User: The target is a U-box domain-containing protein from Emiliania huxleyi.

Target sequence: MAVAKRPPSVEEEEPPADFVCPITTEVMSDPVMAADGQSYERMAIERWLATKSTSPLTGEELEFTRLFPNHTLRRVIRQWQETARS

Starting nanobody: QVQLQESGGGLVQAGGSLRLSCTTSGFTSGINRVSWFRQAPGEEREFVGAIIRKNGDTDYADSVKGRFTISRDNAKNTFYLQMNSLKTEDTAVYYCAALAFGRDNPYRLSHYWGQGTQVTVSS

This is the structural model for those sequences.
Amino acid sequence: MAVAKRPPSVEEEEPPADFVCPITTEVMSDPVMAADGQSYERMAIERWLATKSTSPLTGEELEFTRLFPNHTLRRVIRQWQETARS
Amino acid sequence: QVQLQESGGGLVQAGGSLRLSCTTSGFTSGINRVSWFRQAPGEEREFVGAIIRKNGDTDYADSVKGRFTISRDNAKNTFYLQMNSLKTEDTAVYYCAALAFGRDNPYRLSHYWGQGTQVTVSS
Repeated sequence: MAVAKRPPSVEEEEPPADFVCPITTEVMSDPVMAADGQSYERMAIERWLATKSTSPLTGEELEFTRLFPNHTLRRVIRQWQETARS
Repeated sequence: QVQLQESGGGLVQAGGSLRLSCTTSGFTSGINRVSWFRQAPGEEREFVGAIIRKNGDTDYADSVKGRFTISRDNAKNTFYLQMNSLKTEDTAVYYCAALAFGRDNPYRLSHYWGQGTQVTVSS
């Protein structure tokens, strides 16, 4: 039988939590900031906001649904990826 | 110690239904969001759906929308994935993941994963 790949535990070598999208659980490639002050992968939060106006983290209503690119976070994530060593 | 345990997987014929459970324990600060993912052999992990524990908001991947439903039972610390109208393409190991603040780092959100449960849909 084919072996399914397990996600790593939180105690394993993981990217910094601030680089990980709360929705996708993956390192963000296009981080955008929502009204709740959290950054998300653009595609994931846009999909959420297509039918909802609440925070994907807390469930609280967002003050606005406009998203702002987080250029600094994108740059830091890319630098981390380029300099990471095993 | 925090734990998530999936159960309810098995073999089912196409068109059938199955309910998976994700039982959680040890989350002292509570859980913000529970998500279901799946991974078929040789494929990358795929998002299935999620629920916000506090208000019950849900989200689903397009491939399962209308067929799968996520719900919760806070009294049992359990989240469910009800899978209806199953297709052979739904065959995978299913994982639940919880987004919650860490016990030792209460200001940092972390994802916690279960061990997975196999779902096999035969034609």

Model: All structures and binding changes here come from a computational model judging predicted interfaces, not from measurement.

User: The first step is Ile52Leu in the binder's CDR2, where isoleucine rests against the target's Trp48, Pro56 and Gly59. Is predicted binding up, down or flat?

Model: Down. The model cannot place the variant reliably, so its contacts are unknown. Leucine is just as hydrophobic but branches one carbon farther from the backbone, which suggests that shape matters on this patch. The starting design remains the running best.

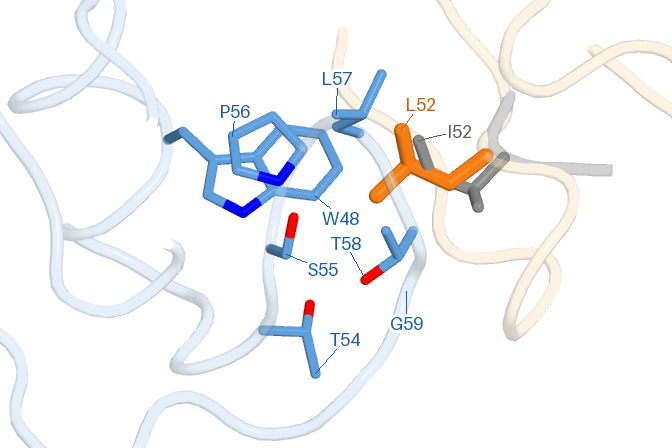
Ile52Leu overlaid on the earlier pose near target Trp48, Pro56 and Gly59, with the old side chain gray, the new one orange and target residues blue. In every panel, a dashed line is a polar contact in that particular model; some don't hold up in repeat predictions, and the text doesn't count them.

User: Next, Ile52Gly at that same patch comes with Asn32Leu in CDR1. The asparagine touches target Leu57 and hydrogen-bonds to its backbone. How does the pair alter the modelled interaction?

Model: It is diminished, and no dependable pose emerges. Glycine removes the side chain that covers target Trp48 and Pro56 and may loosen the loop, though this step alone cannot separate the two swaps.

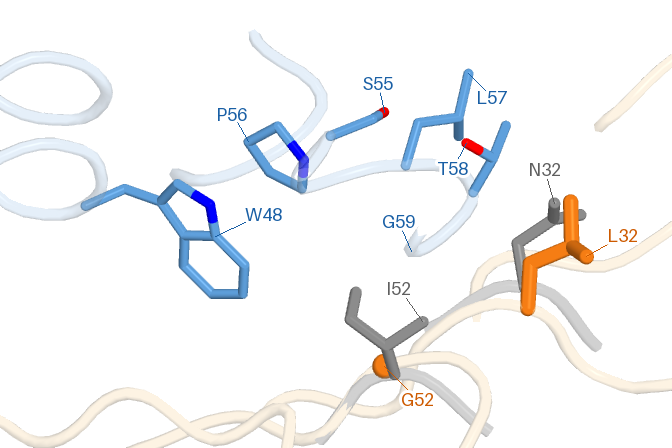
Asn32Leu and Ile52Gly overlaid on the earlier pose, beside target Trp48, Pro56 and Leu57.

User: How is binding affected by Arg33Phe with Ile52Leu? The CDR1 arginine hydrogen-bonds to the backbone of target Pro56, a residue the isoleucine also touches.

Model: Negatively, in the prediction, and the binder's placement is uncertain. Phenylalanine's ring cannot donate that hydrogen bond, but Ile52Leu is already unfavorable alone, so the share due to Arg33Phe is unclear.

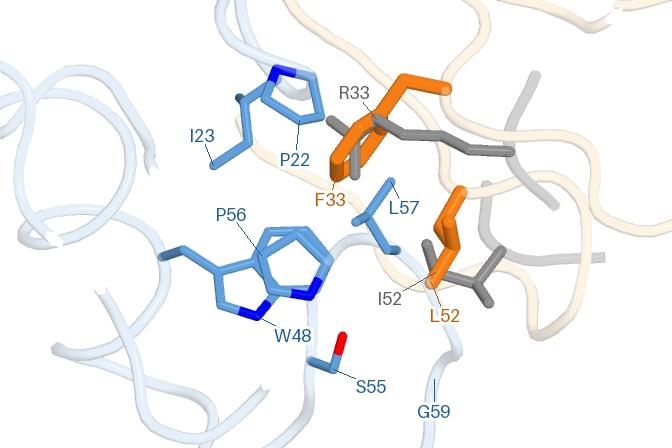
Arg33Phe and Ile52Leu, with target Pro22, Ile23, Trp48 and Pro56.

User: Would Asn32Leu alone, replacing the asparagine that bonds to target Leu57, hurt the binder's grip?

Model: No, it is predicted to improve it greatly, and this variant becomes the running best. The leucine only grazes target Leu57, and the hydrogen bond is gone. Binder Asn55 and Asp57 also lose their packing against target Gly59 and Trp48, respectively, so the contacts at these positions don't explain the gain. The result does point to the glycine as the trouble in the second step.

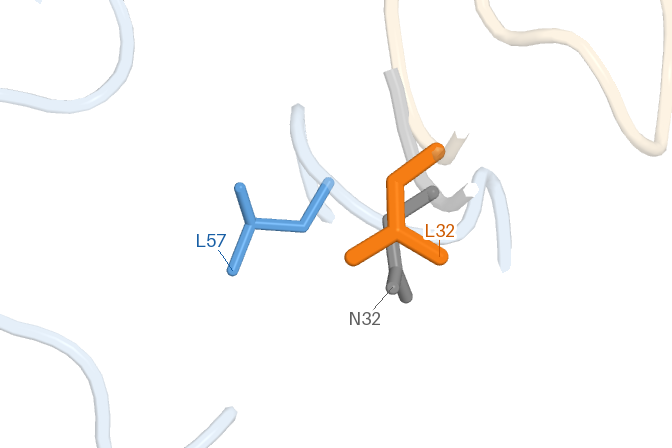
Asn32Leu beside target Leu57.

User: With Asn32Leu carried forward, binder Arg33 lies against target Ile23 and bonds to the Pro56 backbone. In CDR3, His111 sits against target Pro22 and Thr25 and bonds to the Pro22 backbone. Is Arg33Ala with His111Leu a help, a hindrance or neither?

Model: A major hindrance to predicted binding, leaving no trustworthy pose. Neither new side chain can form hydrogen bonds, so two links to the target's backbone are probably lost together.

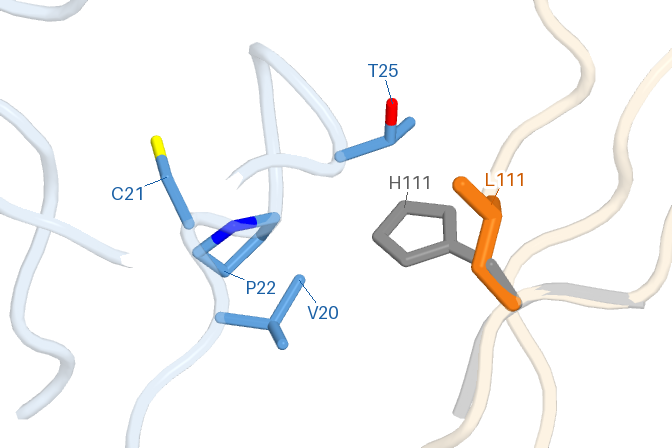
His111Leu overlaid on the earlier pose, near target Cys21, Pro22 and Thr25.

User: Arg33Val and His111Met replace those same partners of target Pro56 and Pro22. Up, down or flat?

Model: Far down, by the model's estimate, with no settled placement. Valine is bigger than alanine and methionine more flexible than leucine, yet neither supplies a hydrogen-bond donor. Nonpolar bulk seems an inadequate substitute at one or both sites.

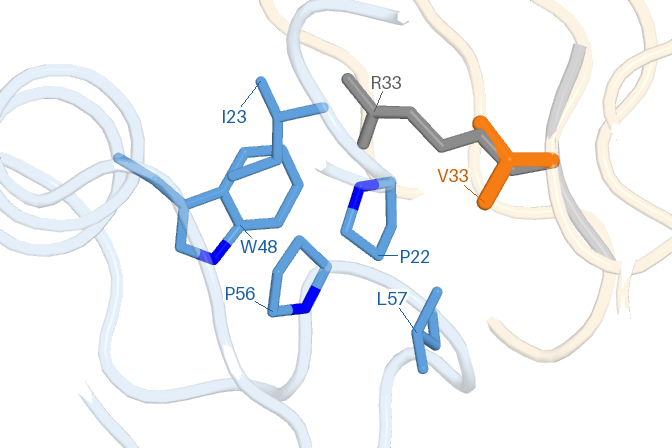
Arg33Val overlaid on the earlier pose, near target Ile23 and Pro56.

User: Binder Thr58, in CDR2, hydrogen-bonds through its backbone to target Lys52. What does Thr58Gly do to the interaction when combined with His111Tyr, at the contact with target Pro22 and Thr25?

Model: The computed interaction is greatly diminished, and the pose is too uncertain to read. Tyrosine may be too long to reproduce histidine's hydrogen bond. Glycine retains the backbone atoms needed for the other bond but could make them more mobile. Either swap may be responsible.

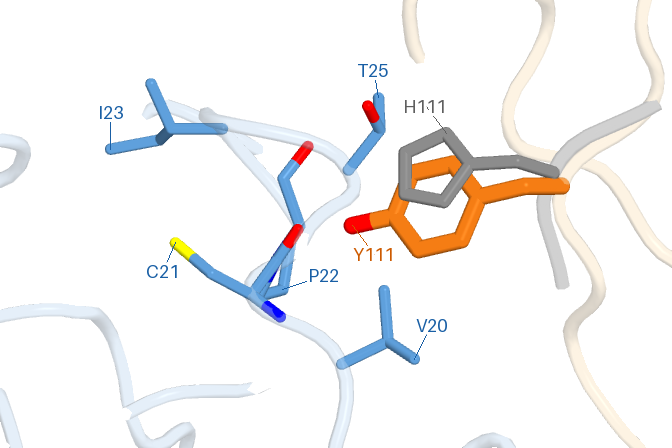
His111Tyr overlaid on the earlier pose, near target Pro22, Ile23 and Thr25.

User: In the running best, binder Ile52 nestles against target Trp48, Pro56, Leu57 and Thr58. How is binding affected by Ile52Arg?

Model: Very negatively, according to the model, which finds no convincing arrangement. A long, charged side chain is costly to bury on a mostly nonpolar patch. Together with the leucine and glycine results, this suggests a preference for isoleucine's particular compact shape.

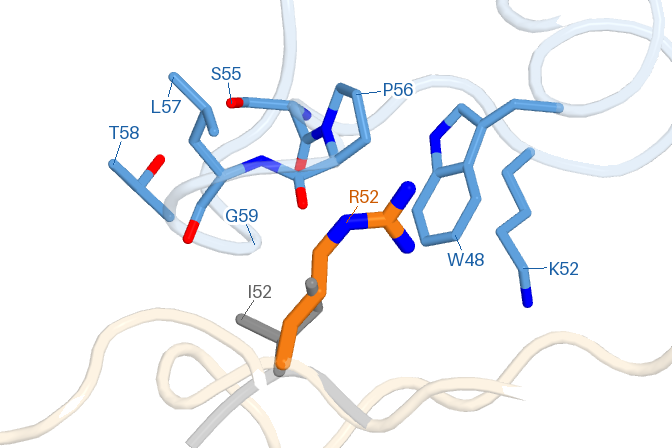
Ile52Arg overlaid on the earlier pose, among target Trp48, Pro56, Leu57 and Thr58.

User: Would Arg33Leu by itself hurt the grip, given the arginine's contacts with target Ile23 and Pro56?

Model: Yes, it is expected to weaken binding severely. No reliable contacts can be described, but the loss now belongs to this position alone. Leucine could imitate arginine's hydrocarbon stem, so the missing piece is probably its reach or its charged, hydrogen-bonding tip.

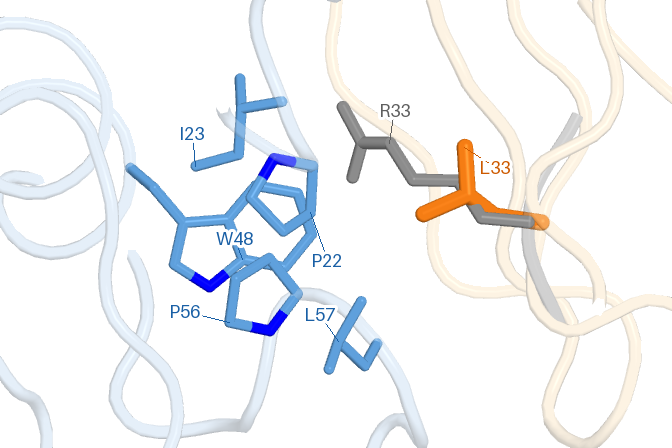
Arg33Leu overlaid on the earlier pose, beside target Pro22, Ile23 and Pro56.

User: Arg33Tyr changes that residue again, along with Asp59Glu in CDR2, where aspartate leans on target Trp48. What is your verdict: help, hindrance or neither?

Model: A large hindrance in the prediction, with no clear docking. Tyrosine can donate a hydrogen bond, but its rigid, neutral ring is presumably a poor stand-in for arginine. Glutamate keeps aspartate's charge while adding length, and its own effect isn't isolated.

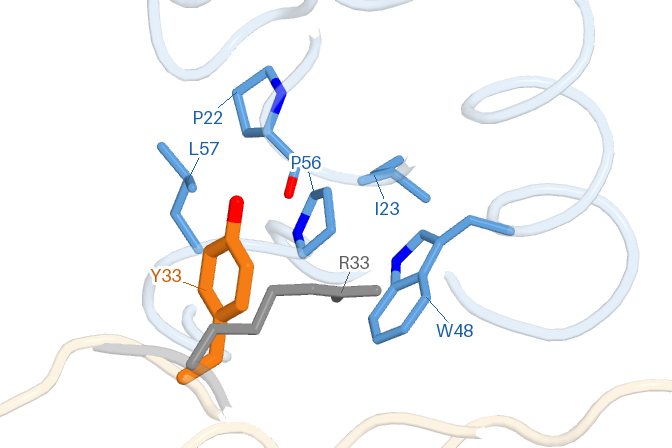
Arg33Tyr overlaid on the earlier pose, near target Ile23, Trp48 and Pro56.

User: Now Asp59Asn, at that contact with target Trp48, comes with Ser110Ala in CDR3, where serine just brushes target Ala17. Is binding up, down or flat?

Model: Sharply down, as modelled, and the complex is poorly defined. Asparagine preserves size but drops the negative charge. In the starting design, binder Asp59 forms a salt bridge with target Arg47, so that attraction may still count here. The serine's lost hydroxyl could also contribute.

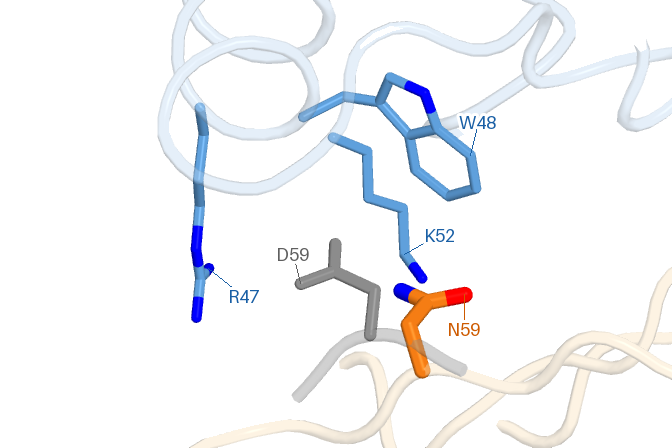
Asp59Asn with target Arg47, Trp48 and Lys52.

User: In CDR3, Arg108 touches target Ala17 and forms a salt bridge with target Asp18, while binder Leu109 meets target Leu57. How do Arg108Lys and Leu109Thr alter the interaction?

Model: They are predicted to diminish it heavily, and no credible pose results. Lysine keeps the charge without arginine's broad hydrogen-bonding group, and threonine is shorter and more polar than leucine. Either could undermine this loop's hold.

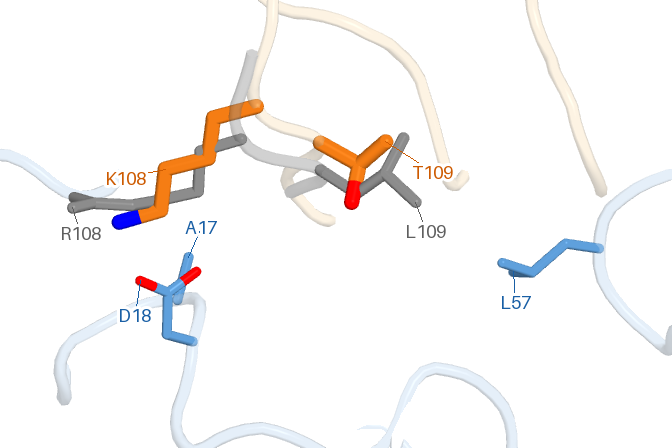
Arg108Lys and Leu109Thr overlaid on the earlier pose, with target Ala17, Asp18 and Leu57.

User: How is binding affected by Asp59Ser plus Tyr112Leu? The aspartate adjoins target Trp48, and the CDR3 tyrosine has no lasting contact with the target.

Model: Very negatively, the model predicts, without arriving at a firm placement. Serine gives up both charge and size, while removing tyrosine might disturb the loop's own support. All three variants at binder position 59 fare badly, but each carries a second swap.

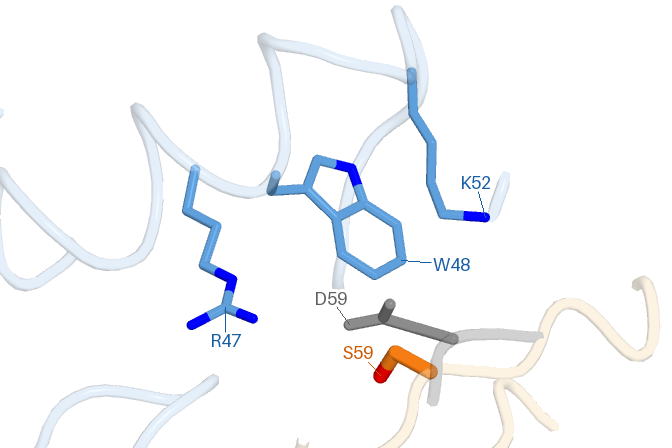
Asp59Ser near target Arg47, Trp48 and Lys52.

User: Would Arg108Asp with Leu109Tyr hurt the grip? These replace the arginine at target Ala17 and Asp18 and the leucine at target Leu57.

Model: Yes, computed binding is much weaker. The new aspartate only skims target Ala17, and the tyrosine makes glancing contact with target Ala17 and Gln38. Binder Asn55 regains its packing on target Gly59, but the salt bridge and the leucine pairing are gone. Those losses, perhaps with repulsion from target Asp18, plausibly account for the drop.

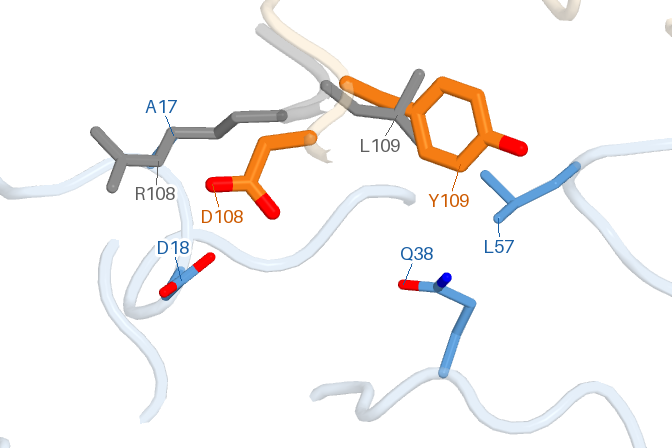
Arg108Asp and Leu109Tyr, with target Ala17, Asp18, Gln38 and Leu57.

User: The running best still carries only Asn32Leu. Is Ser110Gly, at the light contact with target Ala17, a help, a hindrance or neither?

Model: A hindrance to predicted binding. The glycine makes no persistent contact, and the binder shifts. Its Arg33 gains a hydrogen bond to the backbone of target Pro22, and its Phe37 and Asn55 settle against target Thr24 and Gly59, respectively. However, binder Arg108 leaves target Ala17, and binder His111 loses both its bond and its packing with target Pro22. A more flexible CDR3 may hold those residues less well.

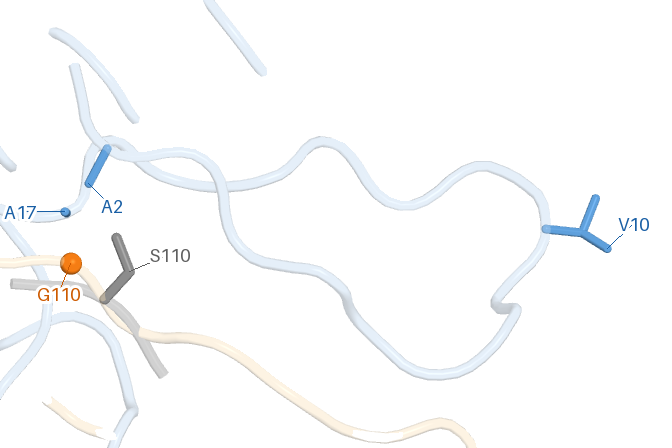
Ser110Gly with target Ala2, Val10 and Ala17.

User: Gly30Ser in CDR1 and Asp104Gly in CDR3 change two residues that have no consistent contact with the target. Up, down or flat?

Model: Up, in the prediction, and both swaps join Asn32Leu in the running best. Neither new residue steadily touches the target, so direct contacts offer no explanation. Altered loop shape or the removal of a negative charge might help, but neither swap can be credited separately.

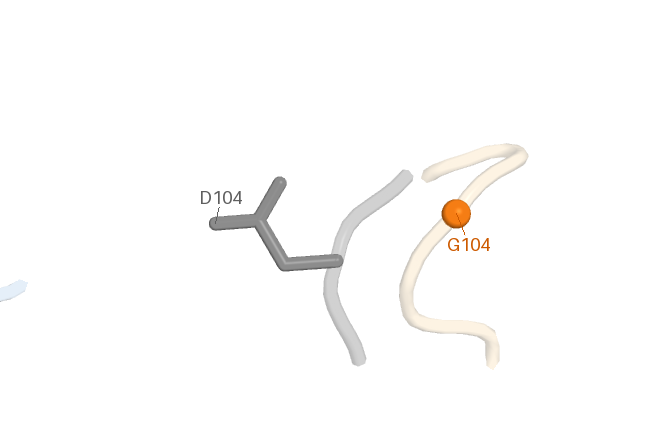
Asp104Gly with the old binder overlaid on the new pose and no target residue near enough to draw.

User: On that design, binder Ile52 contacts target Trp48, Pro56 and Thr58, while Arg103 in CDR3 has no regular target partner. How do Ile52Leu and Arg103Glu alter the interaction?

Model: The modelled interaction is greatly diminished, with no secure pose, so neither is kept. This agrees with leucine's poor showing in the first step, although the charge reversal in CDR3 may add its own cost.

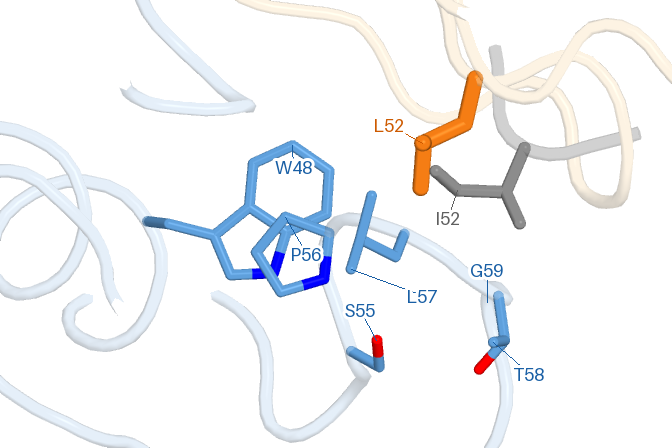
Ile52Leu among target Trp48, Pro56 and Thr58.

User: Which design is best overall?

Model: The one carrying Gly30Ser, Asn32Leu and Asp104Gly. It is predicted to bind far better than the start, with moderate confidence in its interface.

Final sequence: QVQLQESGGGLVQAGGSLRLSCTTSGFTSSILRVSWFRQAPGEEREFVGAIIRKNGDTDYADSVKGRFTISRDNAKNTFYLQMNSLKTEDTAVYYCAALAFGRGNPYRLSHYWGQGTQVTVSS

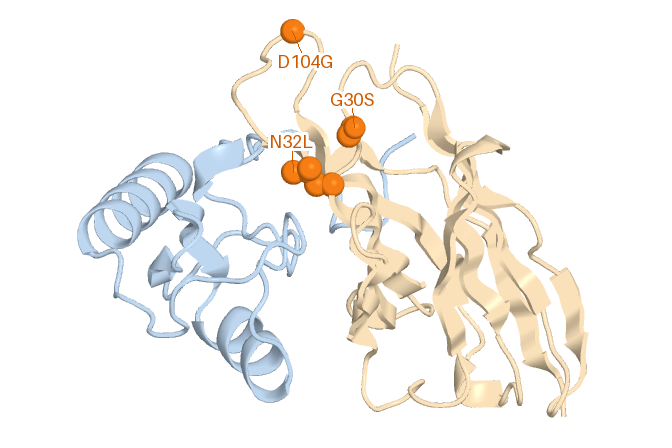
The whole final complex, with the target pale blue, the binder pale orange and the side chains changed by Gly30Ser, Asn32Leu and Asp104Gly as orange spheres.

User: What does this target want from a binder?

Model: The predictions favor close nonpolar packing supported by hydrogen bonds to the target's backbone. Single swaps make the clearest case for binder Ile52, compact and branched against target Trp48 and Pro56, and binder Arg33, a long donor reaching the Pro56 backbone. Paired swaps suggest, less firmly, keeping the binder's His111 at target Pro22, its acidic Asp59 by target Arg47 and Trp48, its basic Arg108 near target Ala17 and Asp18, and its hydrophobic Leu109 on target Leu57.

Other modelled contacts go untested, including salt bridges from binder Arg45 and Lys54 to target Glu26 and Glu60, respectively, and the packing of binder Phe37 and Trp113 on target Thr25.

The predicted gains come from binder positions with little or no final contact: leucine at 32, and serine at 30 together with glycine at 104. The predictions thus favor exploring around the interface while avoiding a reshaped or charged side chain at 52, nonpolar or aromatic replacements at 33, and glycine at 110.